The target is an EthD family reductase from Pseudomonadota.

Target sequence: MIKLIVAIHRRPDMSPEAFHTHWRTQHAALVKNNPATQKYVRKYVQCHTTAESYAQGEAAFDGTAELWFDSAADRDAFFSDPDYLTHIQPDESRFADMTRTVFFVTEEEAVFECAVV

Starting minibinder sequence: SPENLLSPEQIEKIVKQAREFFDKNGQKGLDHIKMIARIVKQDSDAFAEALEKLIKEAEEELAAQ

Co-folded model of the target and the binder:
Amino acid sequence: MIKLIVAIHRRPDMSPEAFHTHWRTQHAALVKNNPATQKYVRKYVQCHTTAESYAQGEAAFDGTAELWFDSAADRDAFFSDPDYLTHIQPDESRFADMTRTVFFVTEEEAVFECAVV
Amino acid sequence: SPENLLSPEQIEKIVKQAREFFDKNGQKGLDHIKMIARIVKQDSDAFAEALEKLIKEAEEELAAQ
Repeated sequence: MIKLIVAIHRRPDMSPEAFHTHWRTQHAALVKNNPATQKYVRKYVQCHTTAESYAQGEAAFDGTAELWFDSAADRDAFFSDPDYLTHIQPDESRFADMTRTVFFVTEEEAVFECAVV
Repeated sequence: SPENLLSPEQIEKIVKQAREFFDKNGQKGLDHIKMIARIVKQDSDAFAEALEKLIKEAEEELAAQ
């Protein structure tokens, strides 16, 4: 299983509030409900930069999208799938500055998980 | 071939789909193909090479407009 981290900057003309609202609601629904996501993505997590991080001047990004795939082949098939291209891809530029967005290809190592009783 | 990578047949199909997306969307389609290429180049495979060829062809066609 592999993990892609997408480090996202918001559109320069968009407030943090508007960016996080659109991403958490409209874009999240497009991703969750898409047949390509159901086919290829094993887990999808949004990490939203906190209001405190902005207030402290510590925000490196506006957030990350984290996607898990069974293989690099599934990842590459997802971003090329007609359902992704038709429904998810057009929404990206409505909230994200794609020119500043960074793609980080990783292999995840689970070093510790706390068993919560 | 490794089960973790696209087969030659899968690459051909996806490159054809990417080409069709460029034909329909112009520069916006090319920008997306370049994004895919940036991801795929981190794995260094035949798919990255095929996308770079498509990108070069698309750039030449746009420049000829």

Every structure and outcome here reflects a computed view of the interface, not a laboratory measurement.

## Variant 1: K28T+V40Y

With K28T+V40Y, the binder is expected to bind far less tightly than the starting design. Both positions lie in helix 2, where K28 grazes target Q89 and P90, and V40 grazes target R75 and D76. The variant cannot be placed reliably on the target. Tyrosine may be too bulky here, but neither change is tested alone.

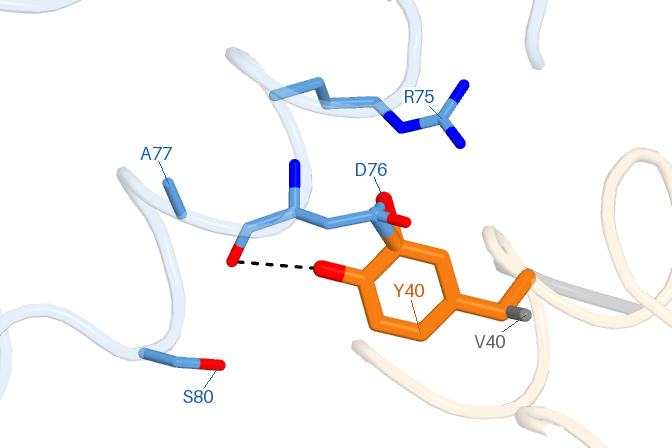
V40Y near target R75, D76, A77 and S80, with the old side chain gray, the new one orange and target residues blue. Here and below, any dashes link polar atoms that lie close in one sampled model; only those that persist from model to model count as bonds in the text.

## Variant 2: A48F

Introducing A48F leaves predicted affinity about the same. This helix 3 position makes no lasting contact with the target as either alanine or phenylalanine, so the ring apparently has nothing to grip. The starting design stays.

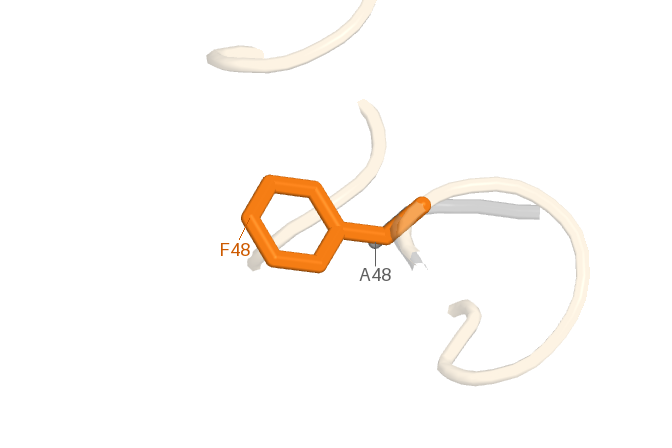
A48F, with no target residue close enough to draw.

## Variant 3: M35L+V40N

The computed verdict on M35L+V40N is greatly reduced binding. M35 in helix 2 originally rests against target F103, and the variant has no dependable bound arrangement. Branched leucine might fit that ring poorly, or polar asparagine might be unsuited to valine's place.

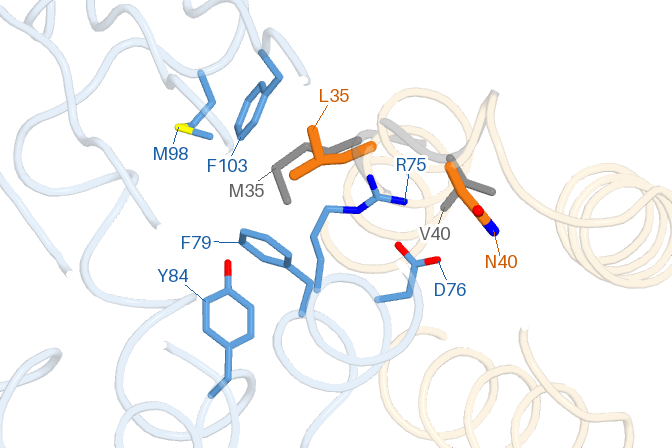
M35L+V40N near target R75, D76, F79 and F103.

## Variant 4: N4Y+M35R

For N4Y+M35R, the model predicts severely impaired binding. Before the changes, loop residue N4 forms a backbone hydrogen bond with target A73, and M35 meets target F103. Afterwards, the binder's placement is uncertain. A backbone bond needs no particular side chain, so charged arginine on a hydrophobic patch is the likelier cause.

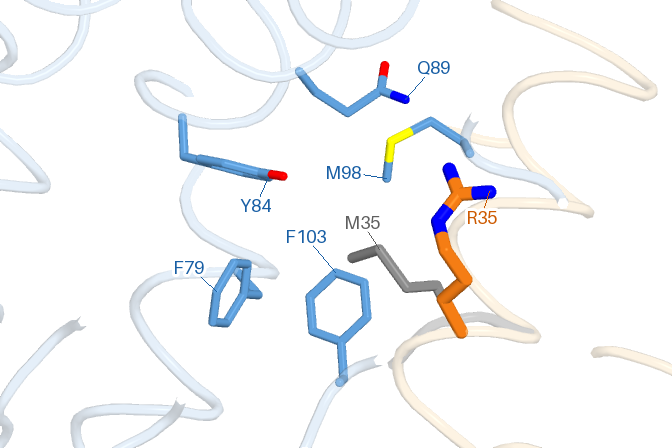
M35R near target F79, Y84, M98 and F103.

## Variant 5: L6A

The L6A variant's predicted affinity rises far above the starting design's. Leucine in this loop presses against target A73 and D76, whereas alanine only brushes them. Binder I14 now reaches target D76, though binder I36 loosens its contact with target F79. The smaller side chain may let helix 1 settle more comfortably. This becomes the best design so far.

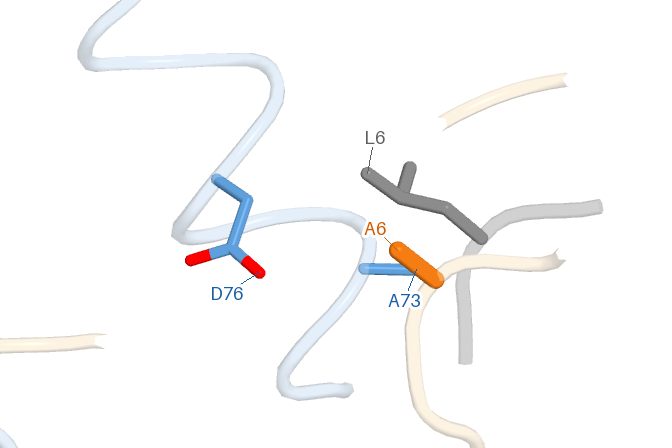
L6A beside target A73 and D76.

## Variant 6: Q10E+Q42G

With Q10E+Q42G, the binder is expected to bind far less tightly than the best design so far. In helix 1, Q10 hydrogen-bonds to the backbone of target A73, which glutamate merely skims. In helix 2, Q42 bonds to the target strand backbone at F103 and V105, and glycine loses this attachment. Both losses plausibly matter, since neither replacement has glutamine's side-chain hydrogen-bond donor.

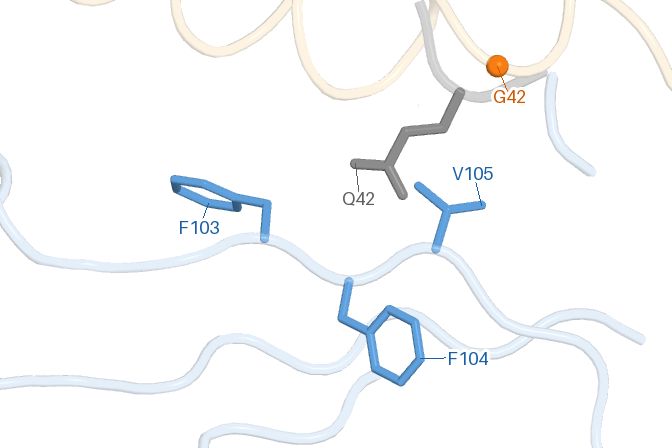
Q42G beside target F103, F104 and V105.

## Variant 7: H32W+I36L

Introducing H32W+I36L into helix 2 increases predicted affinity. Tryptophan keeps histidine's hydrogen bond to the target F79 backbone and its contacts with target L85 and Q89, while trading Y84 for S80. Binder L36, like the isoleucine before it, touches only lightly, and binder Q17 gains a bond to the target S80 backbone. The pair may improve the overall fit, and both are carried forward.

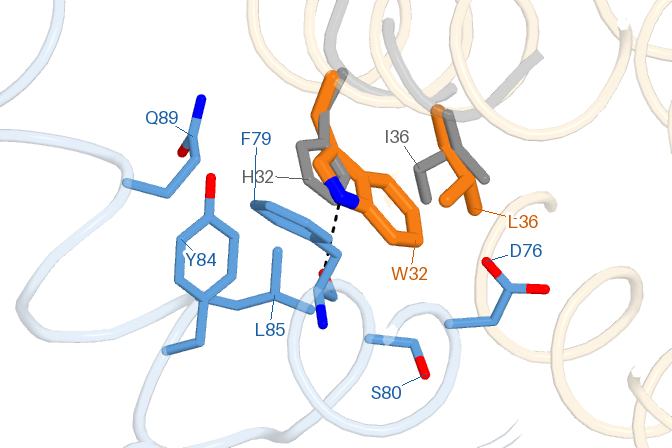
H32W+I36L near target F79, S80, Y84, L85 and Q89.

## Variant 8: F21P+M35S

The predicted verdict on F21P+M35S is much weaker binding. Proline still meets target L85, as F21 does, but probably distorts helix 1. Binder M35 now spans target F79, M98 and F103, whereas short, polar serine reaches only F103. Binder Q10 and Q17 also lose their bonds to the target backbone.

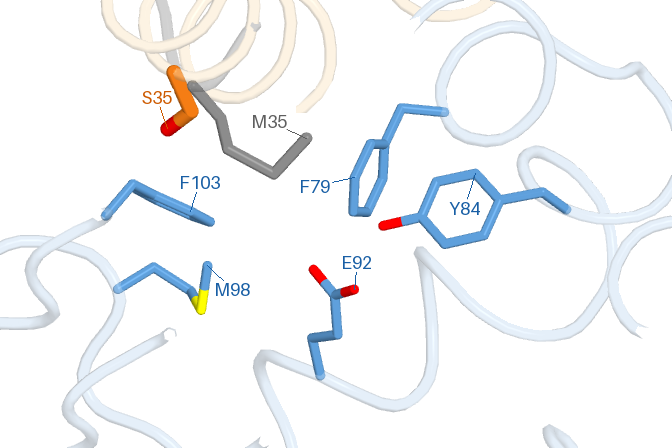
M35S near target F79, M98 and F103.

## Variant 9: K28M+Q42S

The model's output for K28M+Q42S is impaired binding. Binder M28 adds just a glancing contact with target Q89. Binder S42 still lies against target V105 but loses glutamine's hydrogen bonds to the strand, suggesting that a polar group here also needs enough reach.

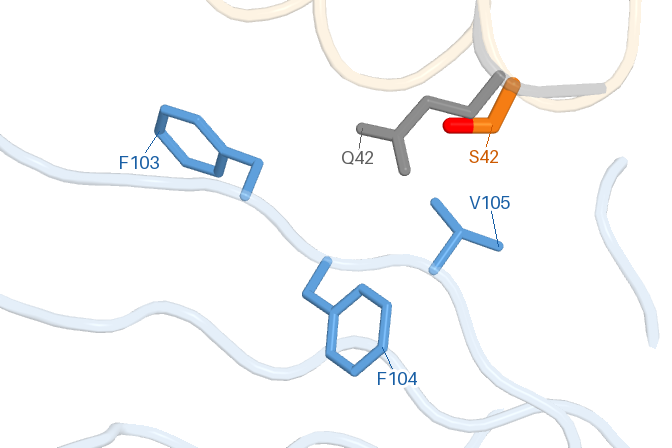
Q42S beside target F103, F104 and V105.

## Variant 10: I14N+F47K

The I14N+F47K variant's predicted affinity sinks far below that of the best design so far. I14 in helix 1 sits snugly against target D76 and S80, which asparagine hardly reaches. In helix 3, lysine keeps F47's contact with target D76 and adds a salt bridge. That seems too little to offset the lost packing and the hydrogen bonds lost by binder N4 and Q10.

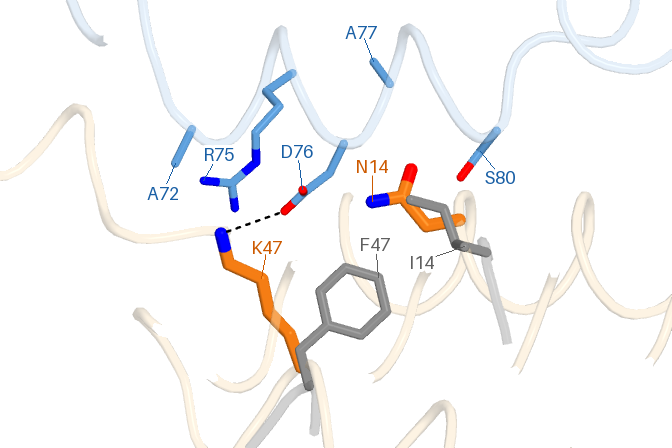
I14N+F47K near target R75, D76, A77 and S80.

## Variant 11: L5V+D43V

With L5V+D43V, binding is expected to be far weaker. Of these loop residues, L5 only skirts target A72 and A73, while D43 forms a salt bridge with target R75. No trustworthy complex emerges for the variant. Losing the charge pair is a plausible cause, though it is not isolated.

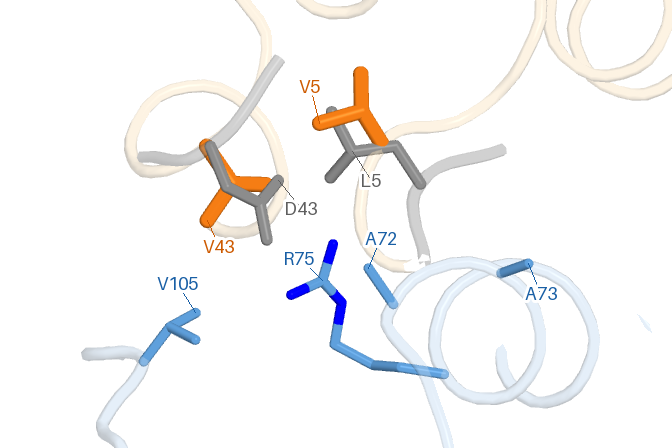
L5V+D43V near target A72, A73, R75 and V105.

## Variant 12: M35K+Q42W

Introducing M35K+Q42W sharply decreases predicted affinity. Lysine retains methionine's packing and adds a hydrogen bond to target Y84 and a salt bridge to target E92. Tryptophan lies against target F104 and V105, keeping the bond to F103 but losing the one to V105. The contacts alone do not explain so large a drop; stripping water from lysine's charge may cost more than its new partners repay.

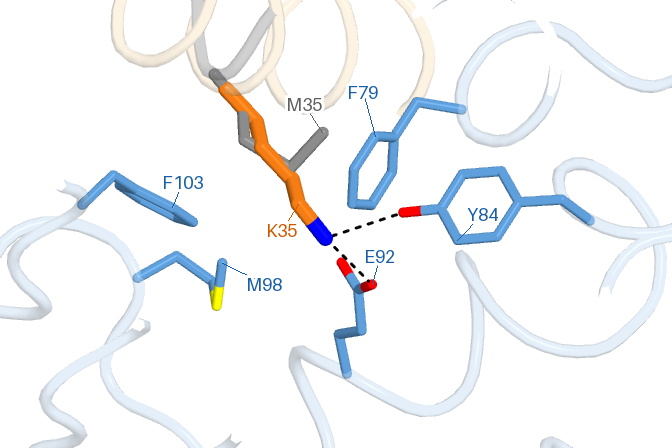
M35K among target F79, Y84, E92, M98 and F103.

## Variant 13: A18L+F47M

The computed verdict on A18L+F47M is improved binding. A18 in helix 1 has no stable target contact, but leucine reaches target S80 and L85. Methionine preserves F47's contact with target D76, and binder A6 and I14 gain packing against target A73 and A77, respectively. Leucine may fill a gap, although methionine could also contribute. Both changes join the best design so far.

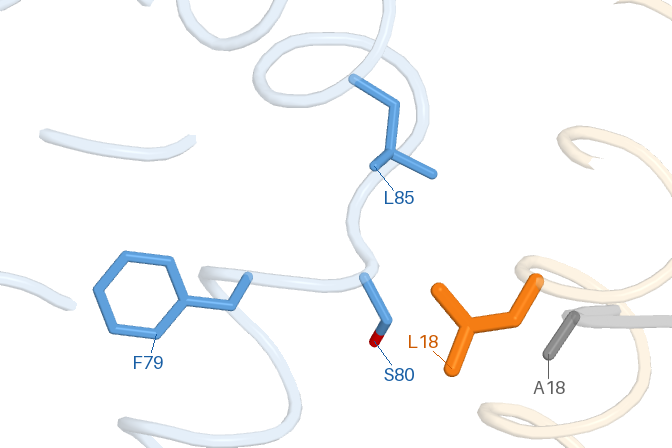
A18L near target F79, S80 and L85.

## Variant 14: A6E+Q10F

For A6E+Q10F, the model predicts weaker binding. Phenylalanine turns Q10's faint contact into packing against target A73 and A77, but glutamate gives up A6's contact with A73. Binder N4 loses its bond to target A73, and binder I14 loses its packing against target D76 and A77. The local gain seems to come at the neighbours' expense.

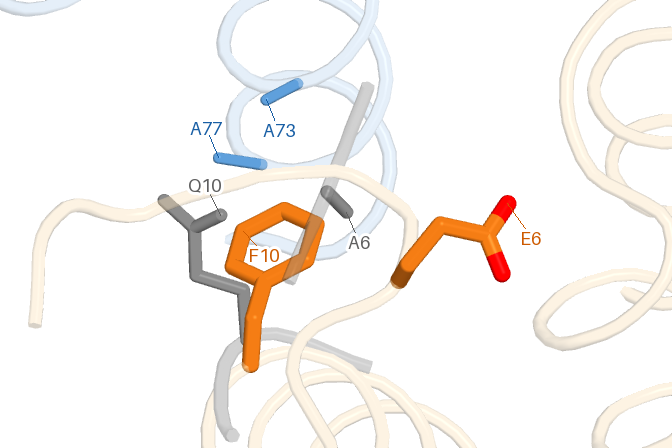
A6E+Q10F beside target A73 and A77.

## Variant 15: N4K

The N4K variant's predicted affinity stays about level with that of the best design so far. Both residues bond backbone to backbone with target A72 and A73, which probably explains why the swap matters little. N4 stays.

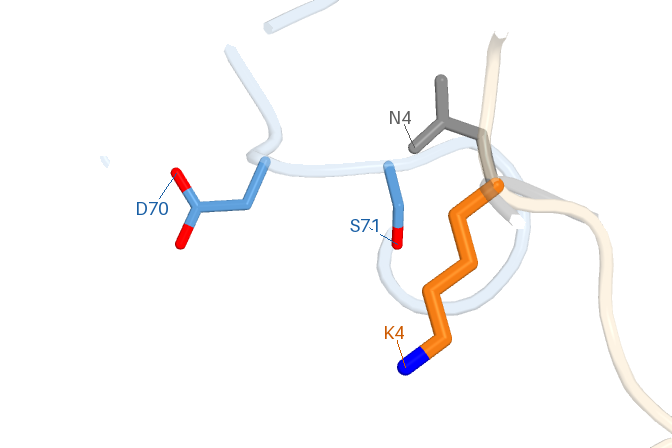
N4K near target D70 and S71.

## Variant 16: V40K

With V40K, the binder is expected to bind far less tightly. Valine only grazes target R75 and D76. Lysine forms a salt bridge with D76 but also brings its positive charge close to R75. Repulsion or crowding may outweigh the bridge. A site suited to a small, nonpolar residue would also fit the earlier tyrosine and asparagine variants.

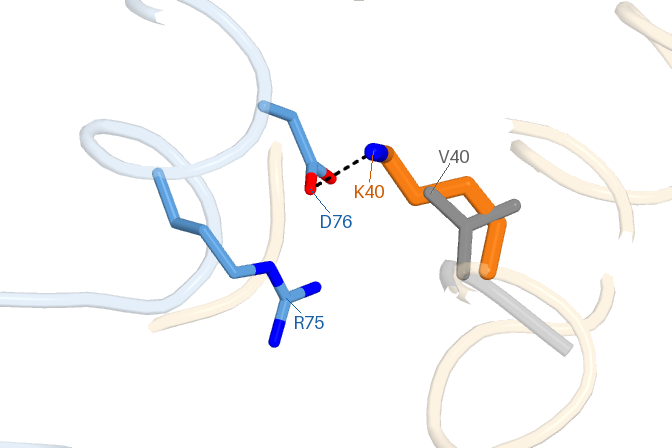
V40K beside target R75 and D76.

## Variant 17: Q17L+W32H

Introducing Q17L+W32H leaves predicted affinity essentially unchanged. Leucine keeps Q17's contact with target P82 but loses its hydrogen bonds to target S80. Histidine keeps the bond to the target F79 backbone, trading packing against target F79 and F103 for L85. New contacts, including those of binder R38 with target T101 and F103, may compensate. Neither change is kept.

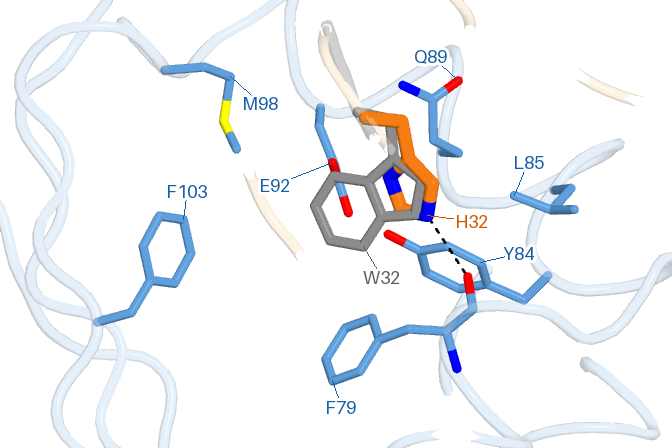
W32H near target F79, Y84, L85, Q89 and F103.

## Variant 18: W32Y

The predicted verdict on W32Y is roughly unchanged binding. Tyrosine also bonds to the target F79 backbone and lies against target Y84, L85 and Q89. Binder Q42 loses its strand hydrogen bonds without an evident penalty, so these may not be indispensable in every setting. W32 stays.

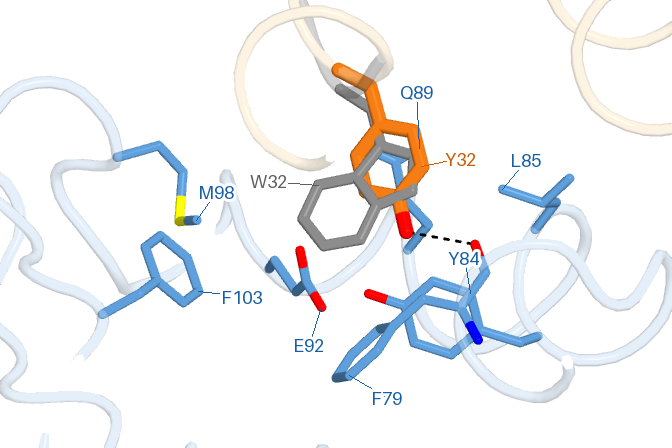
W32Y near target F79, Y84, L85 and Q89.

## Variant 19: I39K+E60K

The model's output for I39K+E60K is severely impaired binding. I39 in helix 2 rests against target R75 and F103, while lysine meets target L4 and F103, and binder L18 and Q42 lose contacts. Position 60 in helix 3 has no lasting target contact either way, so suspicion falls on K39, which puts a charge on a hydrophobic surface near target R75.

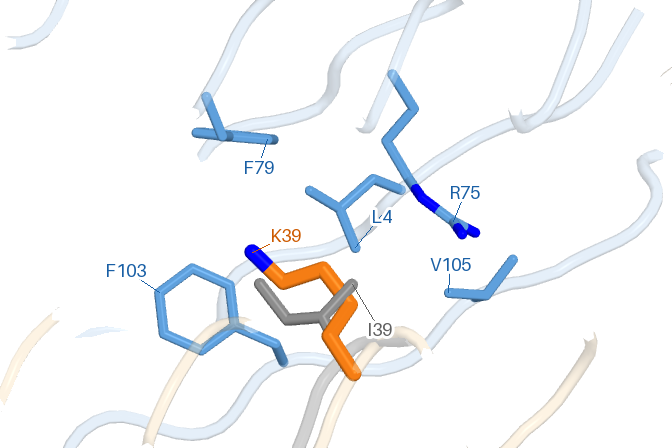
I39K among target L4, R75, F79, F103 and V105.

## What this target wants

The best design overall is variant 13, carrying L6A+A18L+H32W+I36L+F47M. It is predicted to bind far better than the start, with a confidently modelled interface.

Final sequence: SPENLASPEQIEKIVKQLREFFDKNGQKGLDWIKMLARIVKQDSDAMAEALEKLIKEAEEELAAQ

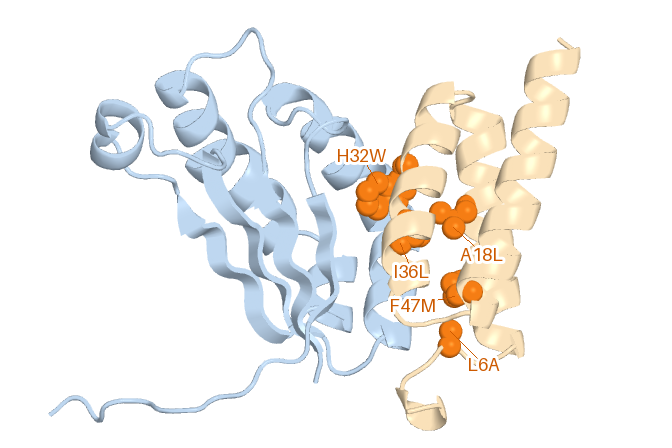
The final complex, with the target pale blue, the binder pale orange and side chains that differ from the start as orange spheres.

The predictions favor a hydrophobic face on helix 2, with binder M35, L36 and I39 covering target F79 and F103. Binder position 32 suits an aromatic ring that can donate a hydrogen bond to the target F79 backbone: tryptophan, tyrosine and probably histidine all serve. On helix 1, they favor nonpolar I14, L18 and F21 along the target surface from D76 to L85, with a small alanine at position 6 in the preceding loop.

Around this core, the favored design has binder Q42 reaching the target strand backbone, D43 pairing with target R75, and M47 resting against target D76. Binder position 4 bonds through its backbone and tolerates lysine.

The predictions argue against lysine at binder position 40 and, less certainly because the changes come in pairs, against charges at 35 or 39, a polar residue at 14, proline in helix 1 and a shortened side chain at 42. They favor preserving the hydrophobic fit over adding salt bridges at its expense.